Interviewer: The target is a bacterial virulence factor domain-containing protein: MTSRQGRSRNRRSRSELVVIYWRDIPAQVTARFGEEKMAVTLHRRFQAAIDRAAMVAGKKTYDEYISEWRRTSRPCQGNVEEEARRAAARLEQEYPSDRVRAIASNGGFEESASEEGTS

The starting design is a 66-residue minibinder: SLRELFERVRNNPENWKELADRFARELSKMPGQRRALAQLIIPRFAGDHEAFVKKQRETLEEIEAQ

Modelled complex:
Amino acid sequence: MTSRQGRSRNRRSRSELVVIYWRDIPAQVTARFGEEKMAVTLHRRFQAAIDRAAMVAGKKTYDEYISEWRRTSRPCQGNVEEEARRAAARLEQEYPSDRVRAIASNGGFEESASEEGTS
Amino acid sequence: SLRELFERVRNNPENWKELADRFARELSKMPGQRRALAQLIIPRFAGDHEAFVKKQRETLEEIEAQ
């Protein structure tokens, strides 16, 4: 177990953290480093919320449904398993069931506080 | 059929996304399969052929068990 013998590595060798969303609902976290990767699928409430949000939003065609998926990525440090689990745990804490259900009922969009509630 | 589309997806790792979309479209016509569909879309959008094929097989096994 010598993972602490890190040397200054090329920046091209850093880990990458990817989060996949449907609108504002996260679904999966993947961390990658070279050939290693660890994918963590979030709790089933997120997948159920995406299905519900698509129904609420009236996304009836397959193309409309899949066009709302998006991918984010950023560099990260650490091993892929630890980074993926950490990011997934953070998303689980940020999105309790009541919040996820509200996003789904709003067609997959988080309702921000009405900063412009003049209309 | 779903089995035929599964076989074609599995056998075409370099050009599978159109076949995967056909599989998902057929699955979306079946009631009670929306969650399986959502699980298939994730690896499809991530471009993860192996994960997609694994979920296809699990989905077919569940359908055939009914």

Where do they meet?

Designer: The binder's third helix lies across target helices and strands. Its Ile41, Ile42 and Phe45 surround the target's Trp69, while Asp21 and Ala24 of its second helix meet the target's Tyr62. All structures and binding effects here are computed, and none is measured.

Interviewer: What does D21S/A24V/R34Y/A46F do?

Designer: It underperforms the starting design in silico. The substitutions alter both residues facing target Tyr62, including hydrogen-bonding Asp21, and the arginine against target Met55. No reliable pose emerges, so the cause is uncertain.

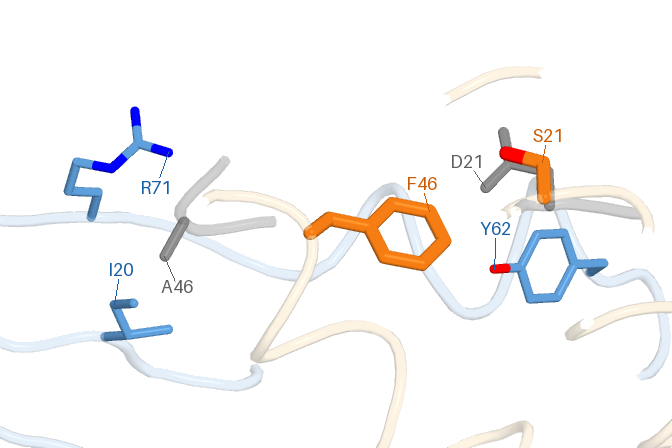
A46F and D21S overlaid on the starting pose, with old side chains gray, new ones orange, and target Ile20, Tyr62 and Arg71 blue. Dashes in these pictures mark polar contacts in a single prediction; the text follows the consensus of the predictions, so the two can differ.

Interviewer: And F6Y/F45M/Q56M/T59I?

Designer: It roughly ties, so the parent sequence, our running best, stays. Met45 keeps the phenylalanine's packing against target Ile20 and Trp69 but loses Arg70 and Arg71, suggesting that a ring is dispensable. The other positions make no lasting contact.

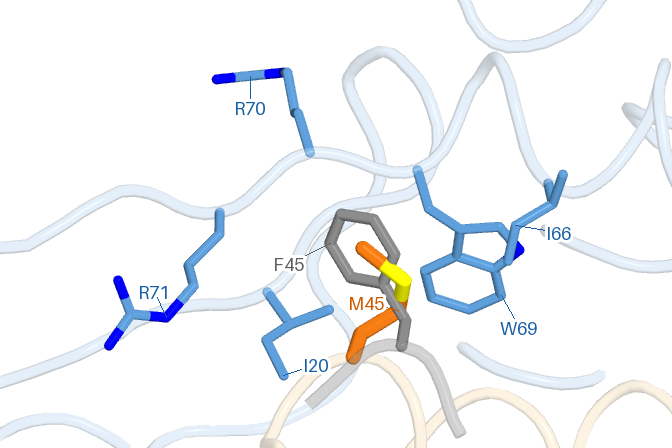
F45M with target Ile20, Trp69 and Arg71.

Interviewer: What about A24K/F45L?

Designer: This mutant underperforms in silico. It puts a long, charged side chain beside target Tyr62 and a smaller hydrophobic one by Trp69. It cannot be placed reliably, and neither substitution is isolated.

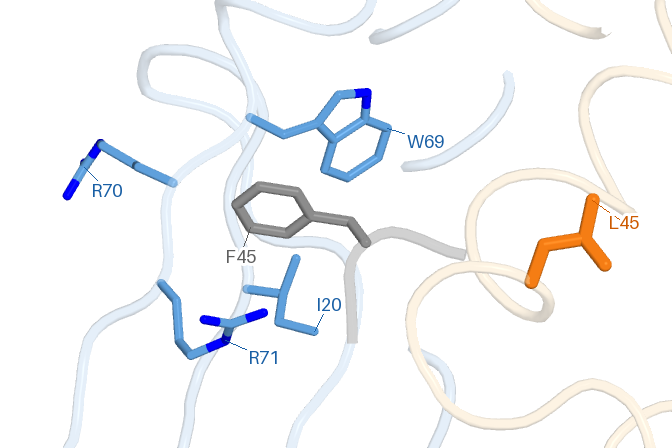
F45L overlaid on the parent pose, with target Ile20 and Trp69.

Interviewer: How does Q39Y/I42V/R44K/F45D fare?

Designer: It also underperforms, with no dependable pose. Binder Ile42 and Phe45 both cover target Trp69, so shortening one and charging the other may undermine hydrophobic packing.

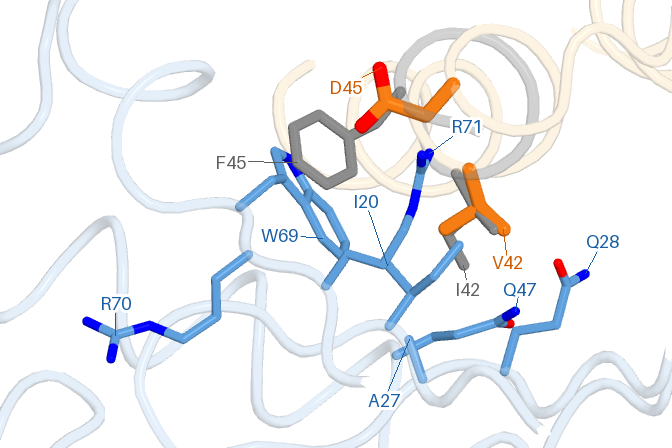
I42V and F45D with target Ile20, Ala27 and Trp69.

Interviewer: And D21P/A24L/I42M/F45W?

Designer: The parent sequence outperforms it in silico. Four contact residues change, and proline lacks the carboxylate that could hydrogen-bond to target Tyr62. The pose is too uncertain to assign blame.

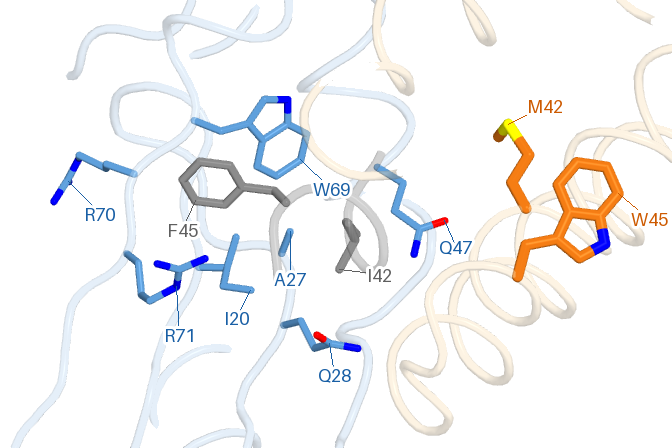
F45W and I42M overlaid on the parent pose, with target Ile20, Gln28 and Trp69.

Interviewer: What comes of R35N/I41V/A46G/D48S?

Designer: It underperforms and has no trustworthy placement. Valine may not fill Ile41's space among target Tyr62, Tyr65 and Trp69, and glycine may loosen the helix.

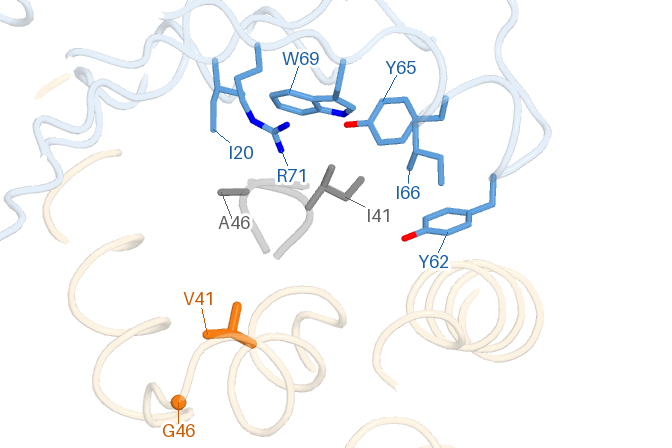
I41V and A46G overlaid on the parent pose, with target Tyr65, Trp69 and Arg71.

Interviewer: What about P43D/Q56M?

Designer: It outperforms by a wide margin in silico and becomes the parent sequence. Neither position steadily touches the target, before or after. Elsewhere, binder Gln39 gains a hydrogen bond to target Gln28 and binder Ile42 reaches target Ile20, although Asp21 loses target Tyr62. Removing a proline plausibly lets the third helix settle better. Q56M also appears in the earlier tie, which points toward P43D without isolating it.

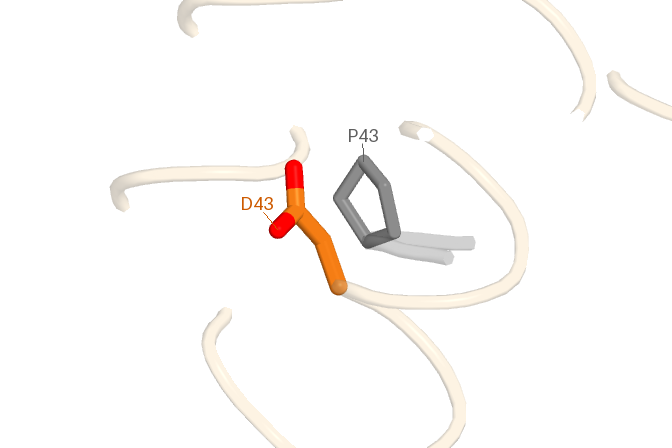
P43D, with no target residue near enough to draw.

Interviewer: And R25K/F45E on that background?

Designer: It underperforms. Lys25 still rests on target Tyr62 but loses the arginine's salt bridge to Asp63. Glu45 retains only target Ile20, giving up Ile66, Trp69, Arg70 and a backbone hydrogen bond to Arg71. A carboxylate probably suits this largely hydrophobic patch poorly.

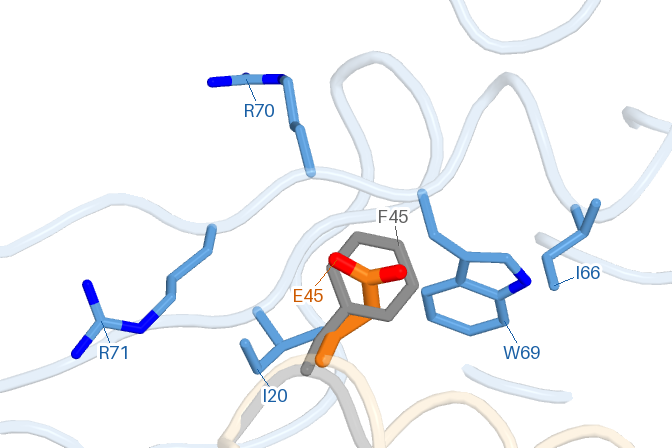
F45E with target Ile20, Ile66 and Trp69.

Interviewer: How does A38R/F45L do?

Designer: This mutant outperforms in silico and is carried forward. Where Ala38 only grazes the target, arginine lies against Gln47 and Trp69 and forms a salt bridge with Asp51. Leu45 sheds target Ile66 and Arg70 but keeps Ile20, Trp69 and the Arg71 backbone bond. Arginine's long stem and charged tip seem well matched here, though the gain belongs to the pair.

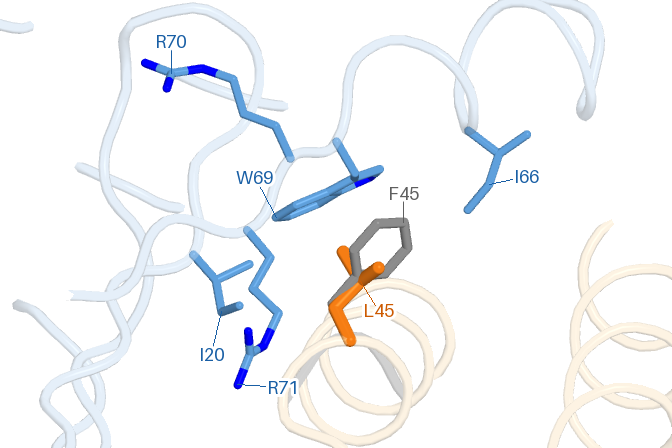
F45L with target Ile20, Trp69 and Arg71.

Interviewer: And L37S/I41F?

Designer: It underperforms badly. Serine loses the leucine's light touch on target Tyr65, Phe41 loses the isoleucine's packing on that ring, and binder Ile42 slips off target Ala27. A rigid aromatic at 41 may fit poorly.

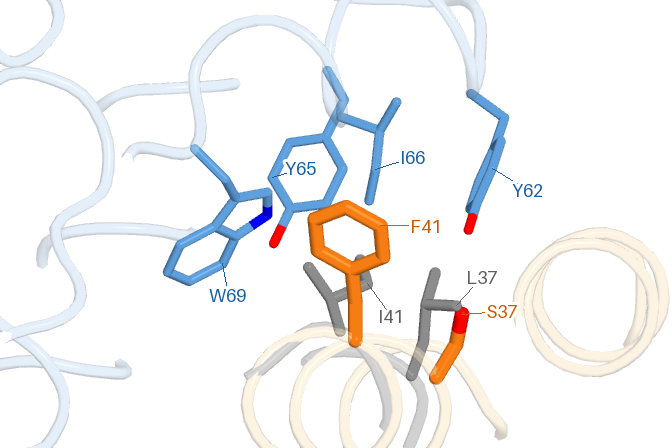
I41F and L37S with target Tyr62, Tyr65 and Trp69.

Interviewer: What about A24Y/L37W?

Designer: In silico it underperforms heavily. Tyr24 adds target Ile66 to the alanine's Tyr62 contact, and Trp37 presses on target Tyr62 and Tyr65, which leucine only brushes. Added contacts don't explain the loss, though crowding is possible.

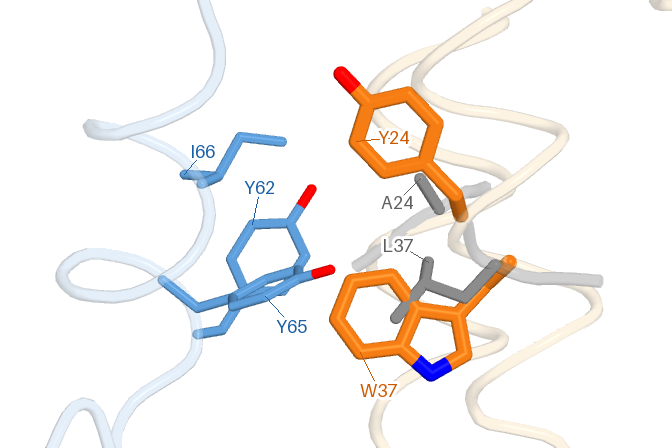
L37W and A24Y with target Tyr62, Tyr65 and Ile66.

Interviewer: And K17P/M30V/R35G/R44M?

Designer: It outperforms, giving a new parent sequence. None of the replaced residues holds a steady contact, and among the new ones only Met44 skims target Tyr62 and Ile66. Binder Asp21 regains its packing and hydrogen bond with target Tyr62, and Leu37 settles onto target Tyr65. The benefit looks indirect and cannot be assigned to one substitution.

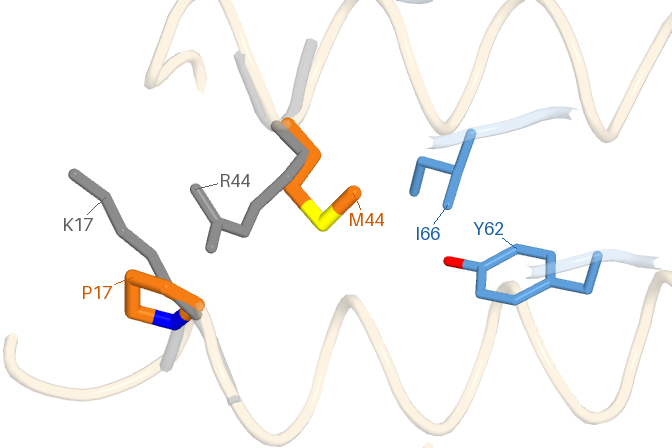
R44M and K17P with target Tyr62 and Ile66.

Interviewer: How does S28L/I42M fare?

Designer: The parent sequence far outperforms it in silico. Leu28 meets target Tyr62 as serine does, and Met42 keeps the isoleucine's partners. Binder Arg38 gains a hydrogen bond to target Gln47, while Leu37 loses target Tyr65. These shifts hardly explain such a drop, so side-chain shape may matter.

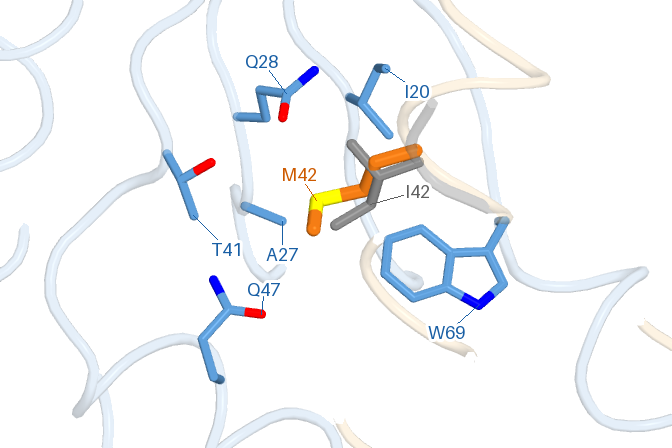
I42M with target Ile20, Ala27, Gln28 and Trp69.

Interviewer: What does R25L/L37F do?

Designer: It underperforms. Leu25 keeps target Tyr62 but cannot pair with Asp63, while Phe37 adds target Tyr62 to Tyr65. The lost salt bridge may outweigh the gains, which include one between binder Arg34 and target Asp51.

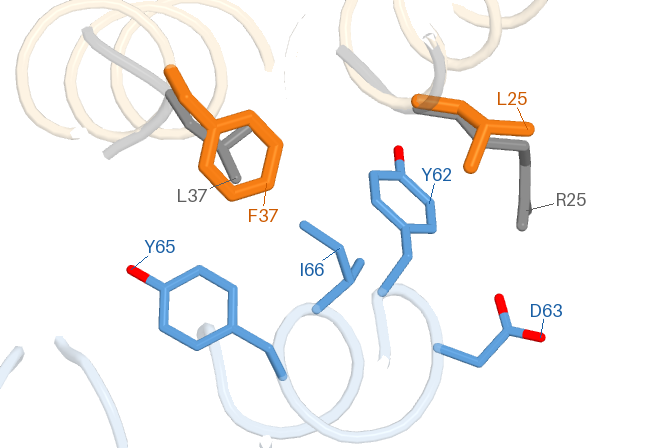
L37F and R25L with target Tyr62, Asp63 and Tyr65.

Interviewer: And Q39F/I42L?

Designer: This mutant underperforms sharply in silico. Phe39 trades the hydrogen bond to target Gln28 for packing on Gln47. Leu42 keeps the same neighbors, but binder Leu45 and Ala46 lose backbone hydrogen bonds to target Arg71 and Arg32, suggesting a shifted helix.

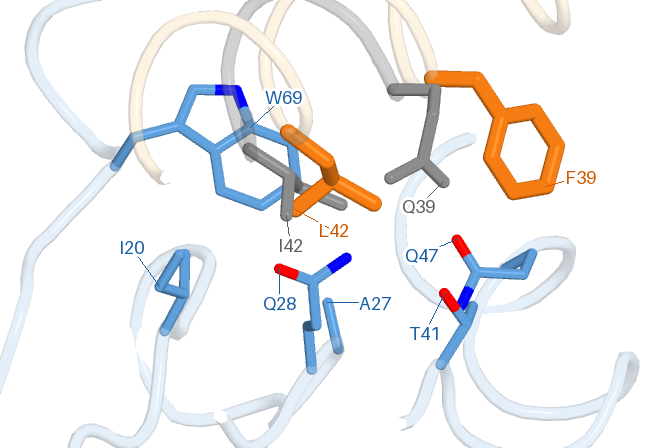
I42L and Q39F with target Gln28, Gln47 and Trp69.

Interviewer: What about R34V/A46S?

Designer: It comes out about level and is not kept. Position 34 is marginal to the interface either way, and Ser46 preserves the alanine's bond to target Arg32, as expected for a backbone interaction.

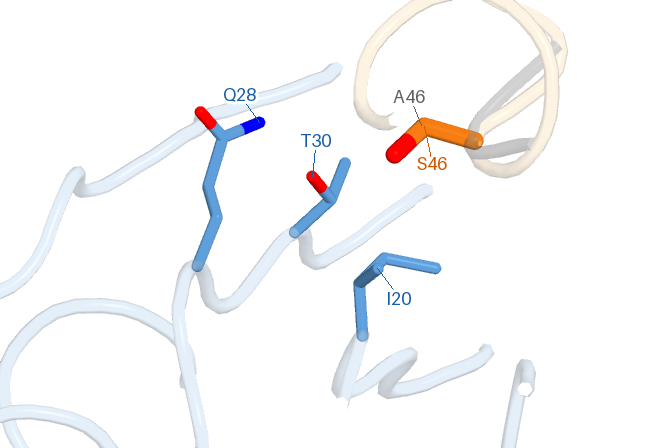
A46S with target Ile20, Gln28 and Thr30.

Interviewer: How does A24H/I41L do?

Designer: It underperforms by a large margin. His24 adds a hydrogen bond to target Tyr62, but binder Asp21 loses its hold there. Leu41 lacks the isoleucine's contact with target Tyr65, which binder Leu37 also loses. Histidine may displace Asp21, and leucine's different branching may fit less well.

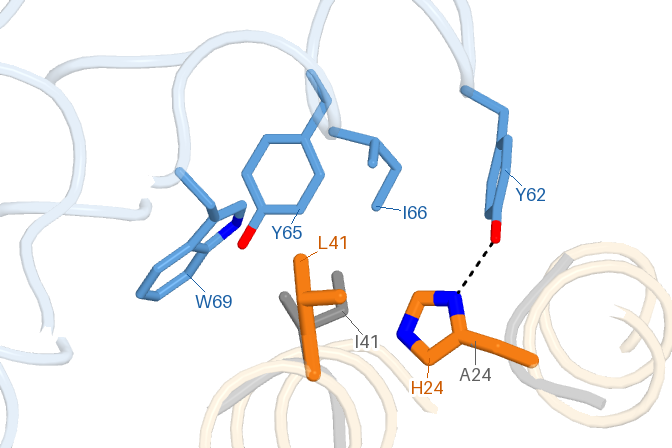
I41L and A24H with target Tyr62, Tyr65 and Trp69.

Interviewer: And R34H/R38F?

Designer: It underperforms in silico. Phe38 keeps the arginine's packing on target Gln47, Ile50 and Trp69 and adds Ala27, but forfeits the Asp51 salt bridge. His34 loses a faint contact, and binder Leu37 leaves target Tyr65. Extra packing apparently fails to replace the charge pair.

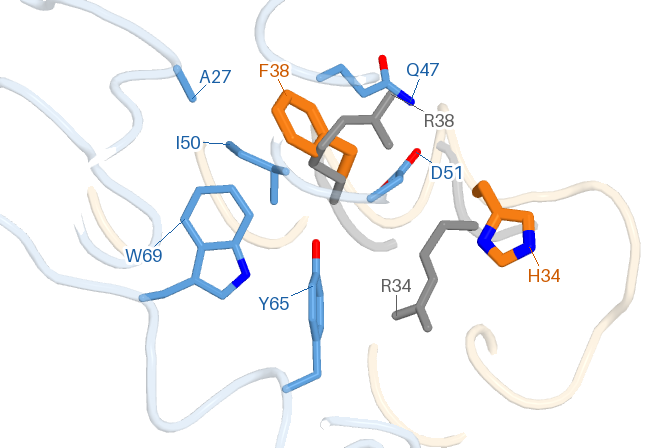
R38F and R34H with target Gln47, Asp51 and Trp69.

Interviewer: Which design is best overall?

Designer: The one combining P43D/Q56M, A38R/F45L and K17P/M30V/R35G/R44M. It far outperforms the start in silico and has a confidently predicted interface. Its sequence is: SLRELFERVRNNPENWPELADRFARELSKVPGQRGALRQLIIDMLAGDHEAFVKKMRETLEEIEAQ

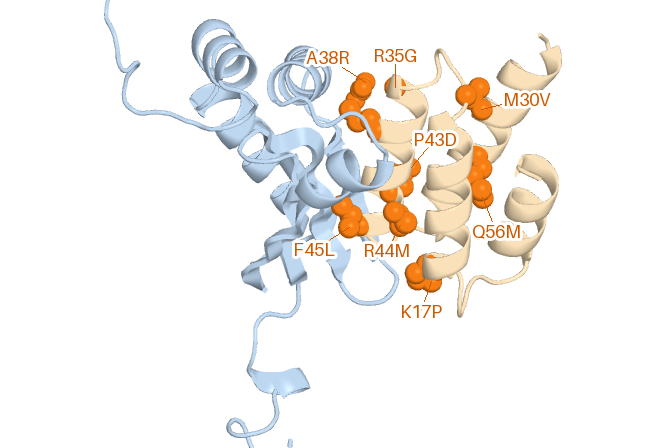
The final complex, with the target pale blue, the binder pale orange and side chains changed from the start as orange spheres.

Interviewer: What does this target want from a binder?

Designer: The predictions favor a hydrophobic helix face around target Trp69, with isoleucine at binder positions 41 and 42, Leu37 against target Tyr65, and leucine, phenylalanine or methionine at 45. Beside target Tyr62, they favor a small Ala24 flanked by Asp21 and Ser28.

Polar pairs surround that core. Binder Arg38, Arg25 and Asp48 form salt bridges with target Asp51, Asp63 and Lys37, respectively, and binder Gln39 hydrogen-bonds to target Gln28.

The predictions disfavor extra bulk at 24 or 37, reshaping either isoleucine, acids at 45, exchanging the polar partners at 25, 38 or 39 for hydrophobic residues, and probably proline at 43. Because every mutant combines substitutions, each single-position preference remains an inference.